# Nanobody recognition of a Cyanophyceae anti-sigma factor antagonist

Target, an anti-sigma factor antagonist from Cyanophyceae: MSTQILKIYQPATHLLSAADSDDLKGWVHASLQQGVHTLLLDLRNVLFMDSRGLALLLVAHKQAKKMGATLALCGVQEQVLMVLKLSNLHQLFPMYSSPEDYQTSVAS

Starting nanobody, numbered sequentially along its chain: QVQLVESGGGSVQPGESLRLSCQASGRLSNINLMAWYRQAPGKQRELVARIMNDGSTKYGDSAWGRFTISRDNTRNTVYLQMTSLNVEDTAVYYCNGIEVDPDDPLGPSEYWGRGTQVTVSS

Computed backbone of the complex, before any changes:
Amino acid sequence: MSTQILKIYQPATHLLSAADSDDLKGWVHASLQQGVHTLLLDLRNVLFMDSRGLALLLVAHKQAKKMGATLALCGVQEQVLMVLKLSNLHQLFPMYSSPEDYQTSVAS
Amino acid sequence: QVQLVESGGGSVQPGESLRLSCQASGRLSNINLMAWYRQAPGKQRELVARIMNDGSTKYGDSAWGRFTISRDNTRNTVYLQMTSLNVEDTAVYYCNGIEVDPDDPLGPSEYWGRGTQVTVSS
Repeated sequence: MSTQILKIYQPATHLLSAADSDDLKGWVHASLQQGVHTLLLDLRNVLFMDSRGLALLLVAHKQAKKMGATLALCGVQEQVLMVLKLSNLHQLFPMYSSPEDYQTSVAS
Repeated sequence: QVQLVESGGGSVQPGESLRLSCQASGRLSNINLMAWYRQAPGKQRELVARIMNDGSTKYGDSAWGRFTISRDNTRNTVYLQMTSLNVEDTAVYYCNGIEVDPDDPLGPSEYWGRGTQVTVSS
């Protein structure tokens, strides 16, 4: 098993929005203090994202980058991907189909 | 602006059944996702069940096999049929809706009801 530090957060609700701000920012902050290489946001339950949720992802991305870590996404669904592409931001986030797909990709 | 009003909550004994109703002020067929969440004292709000406008459903772990979500677009109402209730099901149950305007994909609207109390006590 890899010894690399990975932290995974999975929002439980179907809309990623401003209401997720405290929980997501808290998870990012706590994870970065533990020296993680990757923050993996598992969006399997997130069917929709509004502009405030997009802004939240950007803030989290910048925080991770400042600390030398990567914010990656998995389980990205159709509307969320469309919002990222319309905003020309989809290339900022490494994307995987699942946490297992991420683990496979880093092992090779 | 859609308003969601829950009803059907109350006190029951373990093993009994309840049906919760959530009535929407607008056309239910325009709301892409309807869901029931619950929150017990001192616990985080959790998904109980959700239903999409195409009829597909998903259930949270606590509801598996015991609860059924359904919708009736002619009555603008979503239901949660709860059976085999136990004391761990005691919570405030909230109706939730998410509407996506195809002309504004960056602006989904989310609606919450005020909740209805379900109490299961021996």

All structures, and all judgments of whether a swap strengthened, weakened or preserved binding, were computed rather than measured.

## p.Pro105Ile

This CDR3 swap was best thought of as neutral for predicted binding. Like proline, isoleucine lay against target Met82 and hydrogen-bonded through its backbone to target Gln79. Binder Met52 lost contact with target Leu47, and the starting design remained the incumbent.

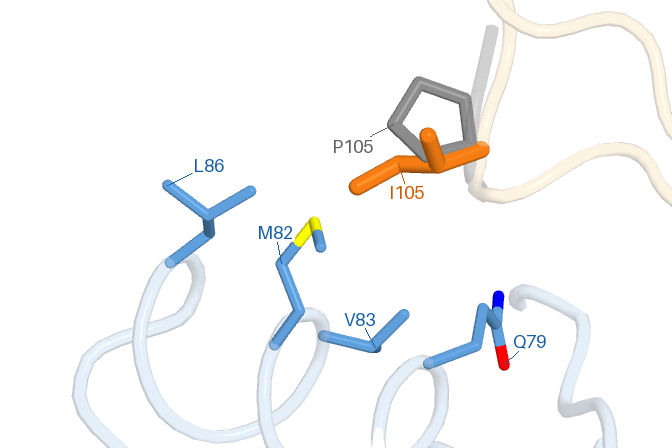
The p.Pro105Ile swap, with the old side chain gray, the new one orange, and target Gln79, Met82, Val83 and Leu86 blue. In every panel, a dashed line is a polar contact in that particular model; the text counts only contacts that most of the models share.

## p.Arg50Tyr and p.Val100Ser

Model output for p.Arg50Tyr with p.Val100Ser was greatly impaired binding. Binder Arg50 had rested on target His14, and binder Val100 on target Phe48. Serine plausibly covered the phenyl ring poorly, but the variant had no reliable placement, and neither swap could be singled out.

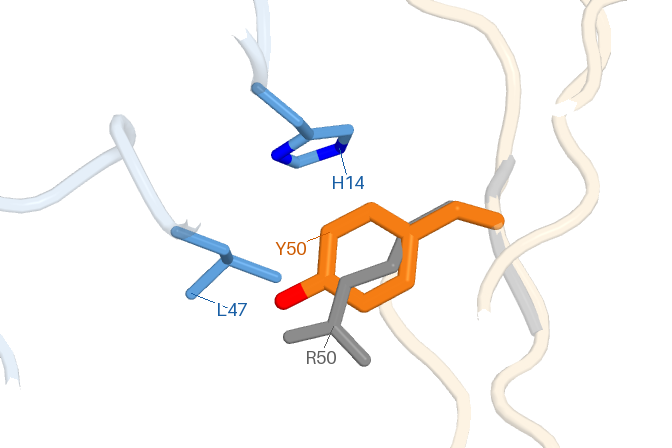
The p.Arg50Tyr swap, overlaid on the earlier pose beside target His14 and Leu47.

## p.Arg50Tyr and p.Ile98Tyr

As a result of p.Arg50Tyr and p.Ile98Tyr, predicted affinity fell steeply. Both original side chains had met target His14, and the isoleucine also touched target Phe48. Two bulky rings may have crowded this patch, although no dependable complex emerged to show it.

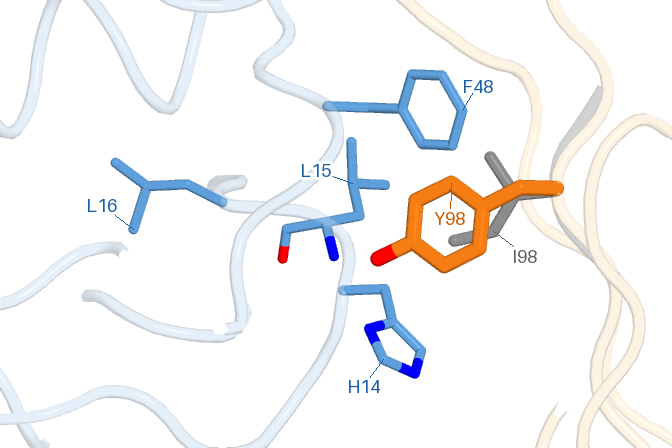
The p.Ile98Tyr swap, overlaid on the earlier pose near target His14, Leu15 and Phe48.

## p.Asn32Ile and p.Glu110Leu

This pair amounted to a large downgrade in predicted binding. Binder Asn32 had only grazed target Phe48, while binder Glu110 lay against target Leu15. Adding hydrophobicity beside these nonpolar residues did not help, and the variant's position was too uncertain to reveal why.

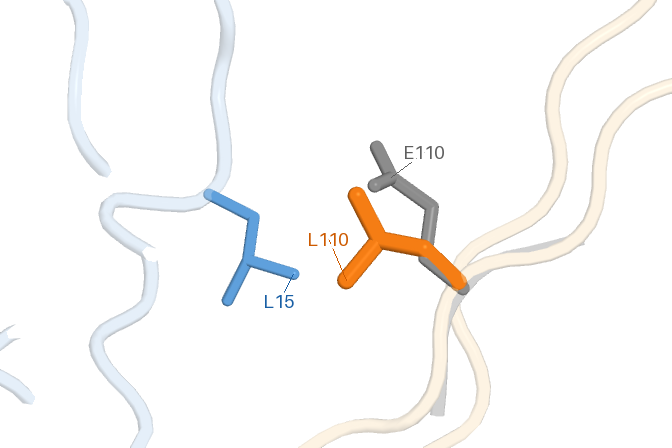
The p.Glu110Leu swap, overlaid on the earlier pose beside target Leu15.

## p.Pro105Leu

For p.Pro105Leu, the model returned essentially unaltered binding. Leucine kept the backbone hydrogen bond to target Gln79 and the contact with target Met82, suggesting that the position accepted several nonpolar shapes. The incumbent stayed.

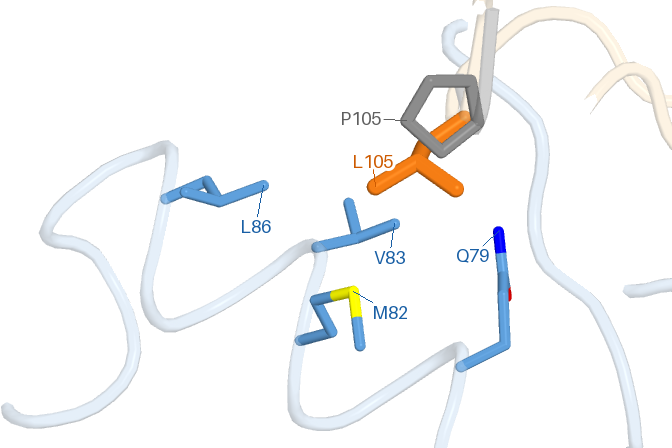
The p.Pro105Leu swap beside target Gln79, Met82, Val83 and Leu86.

## p.Leu33Thr and p.Ile98Leu

With p.Leu33Thr and p.Ile98Leu, computed affinity dropped sharply. Both original residues had pressed against target His14 and Phe48. A smaller, polar threonine and a differently branched leucine may have spoiled the fit to those rings, but no trustworthy bound arrangement was found.

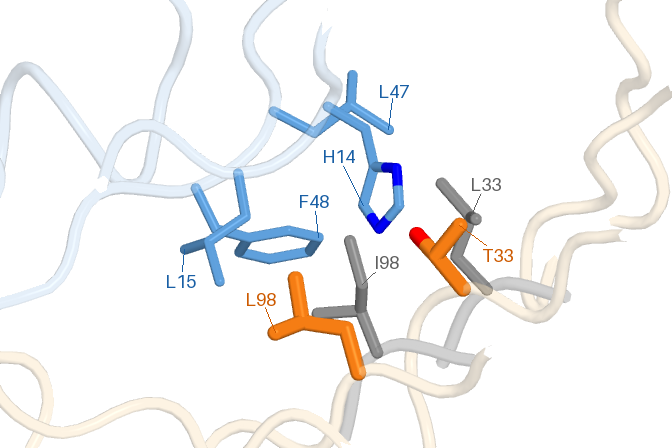
The p.Ile98Leu and p.Leu33Thr swaps near target His14, Leu15, Leu47 and Phe48.

## p.Pro105Ile, p.Leu106Phe and p.Pro108Ala

Together, these swaps counted as an upgrade to predicted binding, and the variant became the incumbent. Binder Phe106 kept the backbone-to-backbone hydrogen bond with target Ser51 and reached beyond target Val83 to Leu86 and Ser87. Binder Ile105 retained its backbone bond and now lay against target Gln79, Met82, Val83 and Leu86.

Binder Ala108 held target Leu15 but gave up Met49 and Asp50. Elsewhere, binder Arg50 gained target Leu47, and binder Glu110 left target Leu15. Broader coverage of the largely nonpolar helical surface probably outweighed the losses, though no single swap could claim the credit.

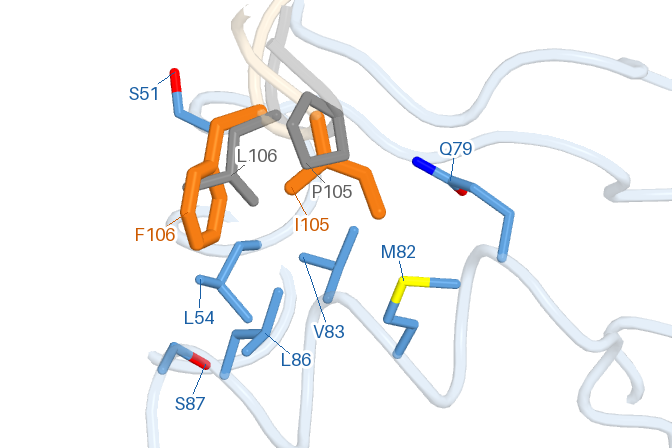
The p.Leu106Phe and p.Pro105Ile swaps near target Ser51, Gln79, Met82, Val83, Leu86 and Ser87.

## p.Gly107Arg

Model output for p.Gly107Arg was improved binding, and the swap was carried forward. Arginine, like glycine, only brushed target Asp50, while binder Ile105 lost target Leu86, so the contacts did not explain the gain. Attraction to the nearby carboxylate or a less flexible loop might have contributed.

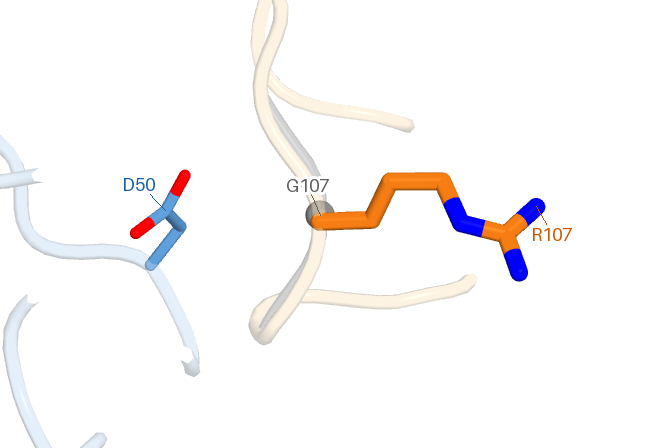
The p.Gly107Arg swap beside target Asp50.

## p.Phe106Leu and p.Arg107Leu

As a result of p.Phe106Leu and p.Arg107Leu, expected affinity decreased greatly. Binder Leu106 kept target Val83 and engaged target Ser51 more fully, but no longer reached target Leu86 or Ser87. Binder Leu107 still skimmed target Asp50, without a positive charge. Losing the ring, the charge or both could have been responsible.

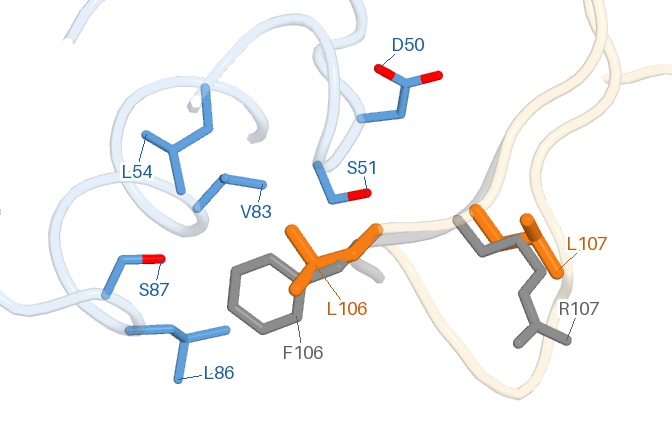
The p.Phe106Leu and p.Arg107Leu swaps near target Asp50, Ser51, Val83, Leu86 and Ser87.

## p.Asp103Gly

The p.Asp103Gly swap could be regarded as neutral for modelled binding and was not retained. Neither residue made a lasting contact with the target, which fitted the lack of effect.

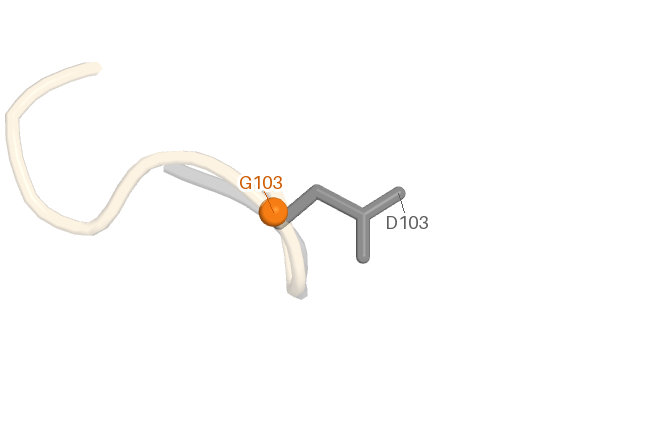
The p.Asp103Gly swap, with no target residue near enough to be drawn.

## p.Leu33Phe, p.Ile98Gly and p.Ile105Val

The model reported severely impaired binding for these three swaps, with no convincing placement. Binder Leu33 and Ile98 had shared target His14 and Phe48, while binder Ile105 covered target Gln79, Met82 and Val83. Enlarging the first side chain, deleting the second and shortening the third may have disturbed either patch.

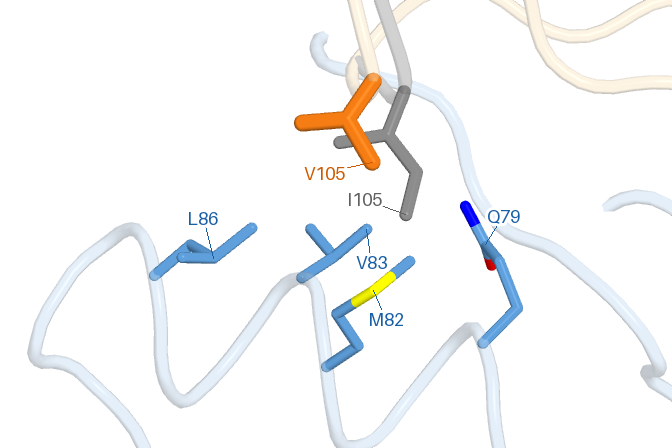
The p.Ile105Val swap beside target Gln79, Met82, Val83 and Leu86.

## p.Met52Gln and p.Glu99Arg

Following p.Met52Gln and p.Glu99Arg, predicted affinity increased, and both entered the incumbent. Binder Gln52 kept target Leu47 but lacked methionine's contact with target Phe48, while binder Leu33 gained target Leu47. Binder position 99 had no steady partner before or after its charge reversal. These small shifts left the cause of the gain unclear.

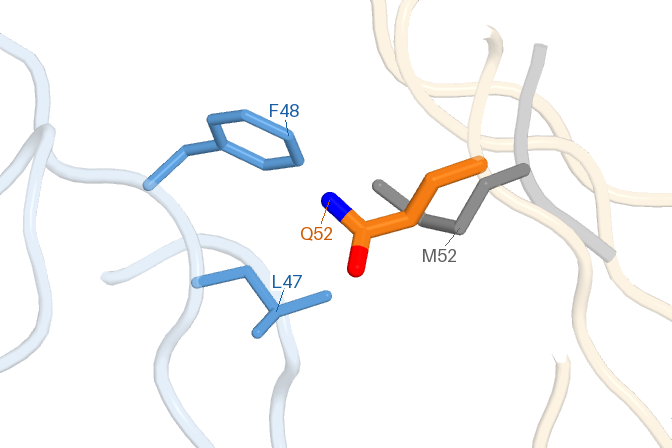
The p.Met52Gln swap beside target Leu47 and Phe48.

## p.Val100Asp

On its own, p.Val100Asp represented a major downgrade to predicted binding. Aspartate still touched target Phe48, and binder Ile105 even regained target Leu86. The likely cost was chemical: a carboxylate against a phenyl ring sheds water without gaining a compensating polar partner.

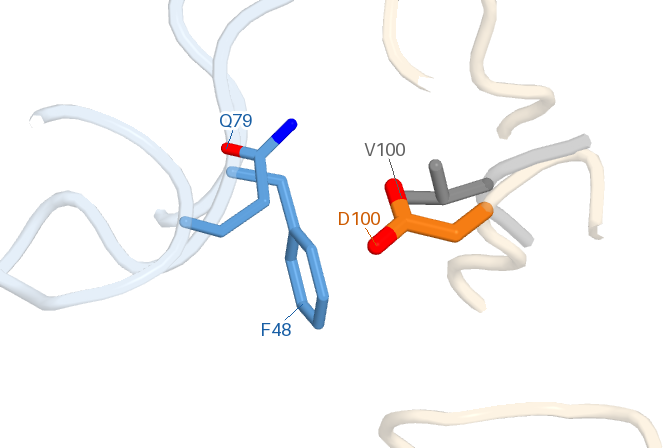
The p.Val100Asp swap near target Phe48 and Gln79.

## p.Ile98Val and p.Phe106Leu

Model output for p.Ile98Val with p.Phe106Leu was much weaker binding. Binder Val98 kept target Leu15 and Phe48 but lost His14, and binder Leu106 again fell short of target Leu86 and Ser87. Binder Gln52 also left target Leu47. Smaller side chains apparently thinned both patches, though their separate costs were unknown.

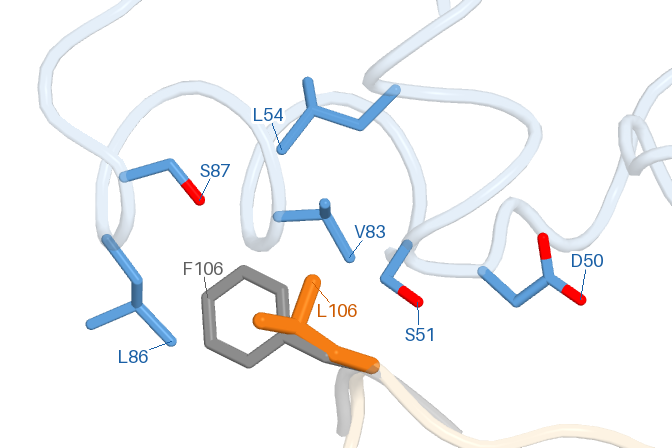
The p.Phe106Leu swap near target Ser51, Val83, Leu86 and Ser87.

## p.Leu33Phe, p.Ile105Gly and p.Ala108Pro

As a result of these three swaps, computed affinity plunged, and the bound geometry was uncertain. Glycine removed the side chain that had covered target Met82 and Val83, while phenylalanine may have crowded target His14, Leu47 and Phe48. Proline had been accommodated beside target Leu15 in the starting design, but its role here was unresolved.

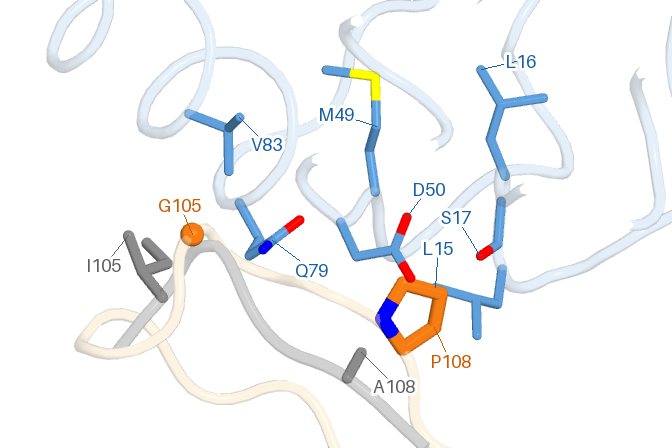
The p.Ile105Gly and p.Ala108Pro swaps, overlaid on the earlier pose near target Leu15, Met49, Asp50, Gln79 and Val83.

## p.Leu33Ile

The p.Leu33Ile swap was best read as a large downgrade to predicted binding. Isoleucine still met target His14, Leu47 and Phe48, yet binder Gln52 lost target Leu47 and binder Phe106 lost target Ser87. Branching closer to the backbone may have shifted how the whole nanobody sat.

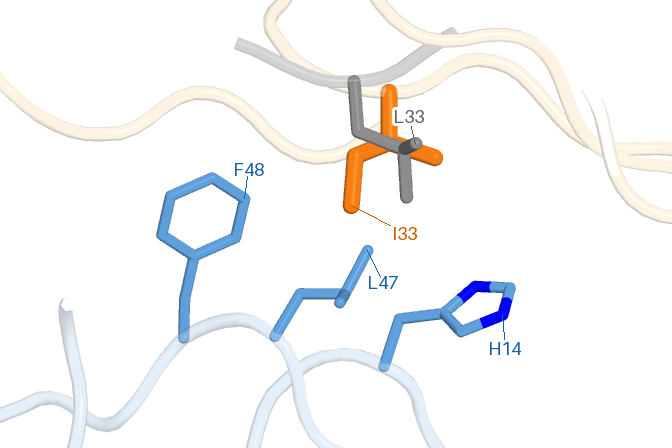
The p.Leu33Ile swap beside target His14, Leu47 and Phe48.

## p.Arg50Glu

For p.Arg50Glu, the model indicated impaired binding. Glutamate still touched and hydrogen-bonded to target His14, but both it and binder Gln52 lost target Leu47. In the binder's framework, Tyr37 lost its hydrogen bond to target His14, and the binder's own Leu47 parted from that ring. The shorter, oppositely charged side chain seemed to unsettle its neighbors.

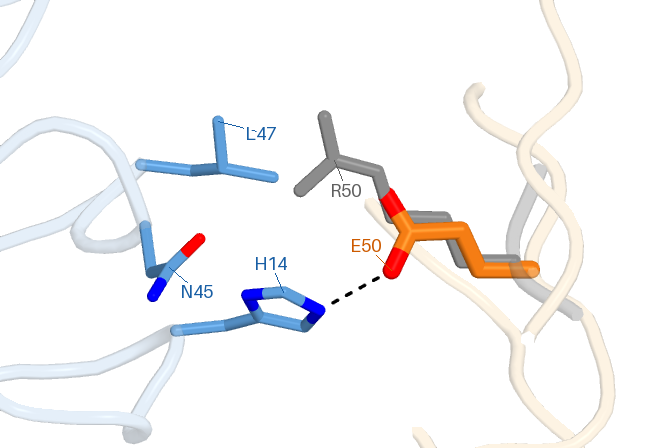
The p.Arg50Glu swap near target His14, Asn45 and Leu47.

## The final design

The best design carried p.Met52Gln, p.Glu99Arg, p.Pro105Ile, p.Leu106Phe, p.Gly107Arg and p.Pro108Ala. It was predicted to bind far better than the starting nanobody, through a confidently modelled interface.

Final sequence: QVQLVESGGGSVQPGESLRLSCQASGRLSNINLMAWYRQAPGKQRELVARIQNDGSTKYGDSAWGRFTISRDNTRNTVYLQMTSLNVEDTAVYYCNGIRVDPDDIFRASEYWGRGTQVTVSS

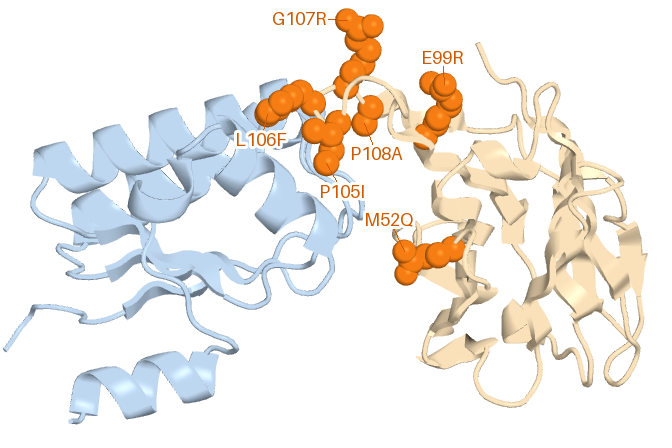
The whole final complex, with the target pale blue, the binder pale orange and side chains that differ from the start as orange spheres.

## What the target wanted from a binder

Around target His14, Leu15, Leu47 and Phe48, the predictions favored keeping the binder's aliphatic Leu33, Ile98 and Val100. Binder Arg50, supported by Tyr37, supplied hydrogen bonding to target His14. Binder Lys58 bonded to target Asn45, although its importance went untested.

Along the helical surface from target Gln79 to Ser87, the predictions favored a nonpolar residue at binder position 105 and aromatic Phe106, with their backbones bonded to target Gln79 and Ser51, respectively. The evidence for phenylalanine was consistent but came only from combined swaps. Binder Arg107 helped on its own, whereas Gln52, Arg99 and Ala108 were favored only as parts of combinations.

The predictions argued against isoleucine at binder position 33 and acidic residues at 50 or 100. They also disfavored every tested combination that replaced binder Ile98, removed Phe106 or put tyrosine at 50, as well as the paired hydrophobic swaps at 32 and 110. Shape and chemical match appeared to matter more than hydrophobicity alone.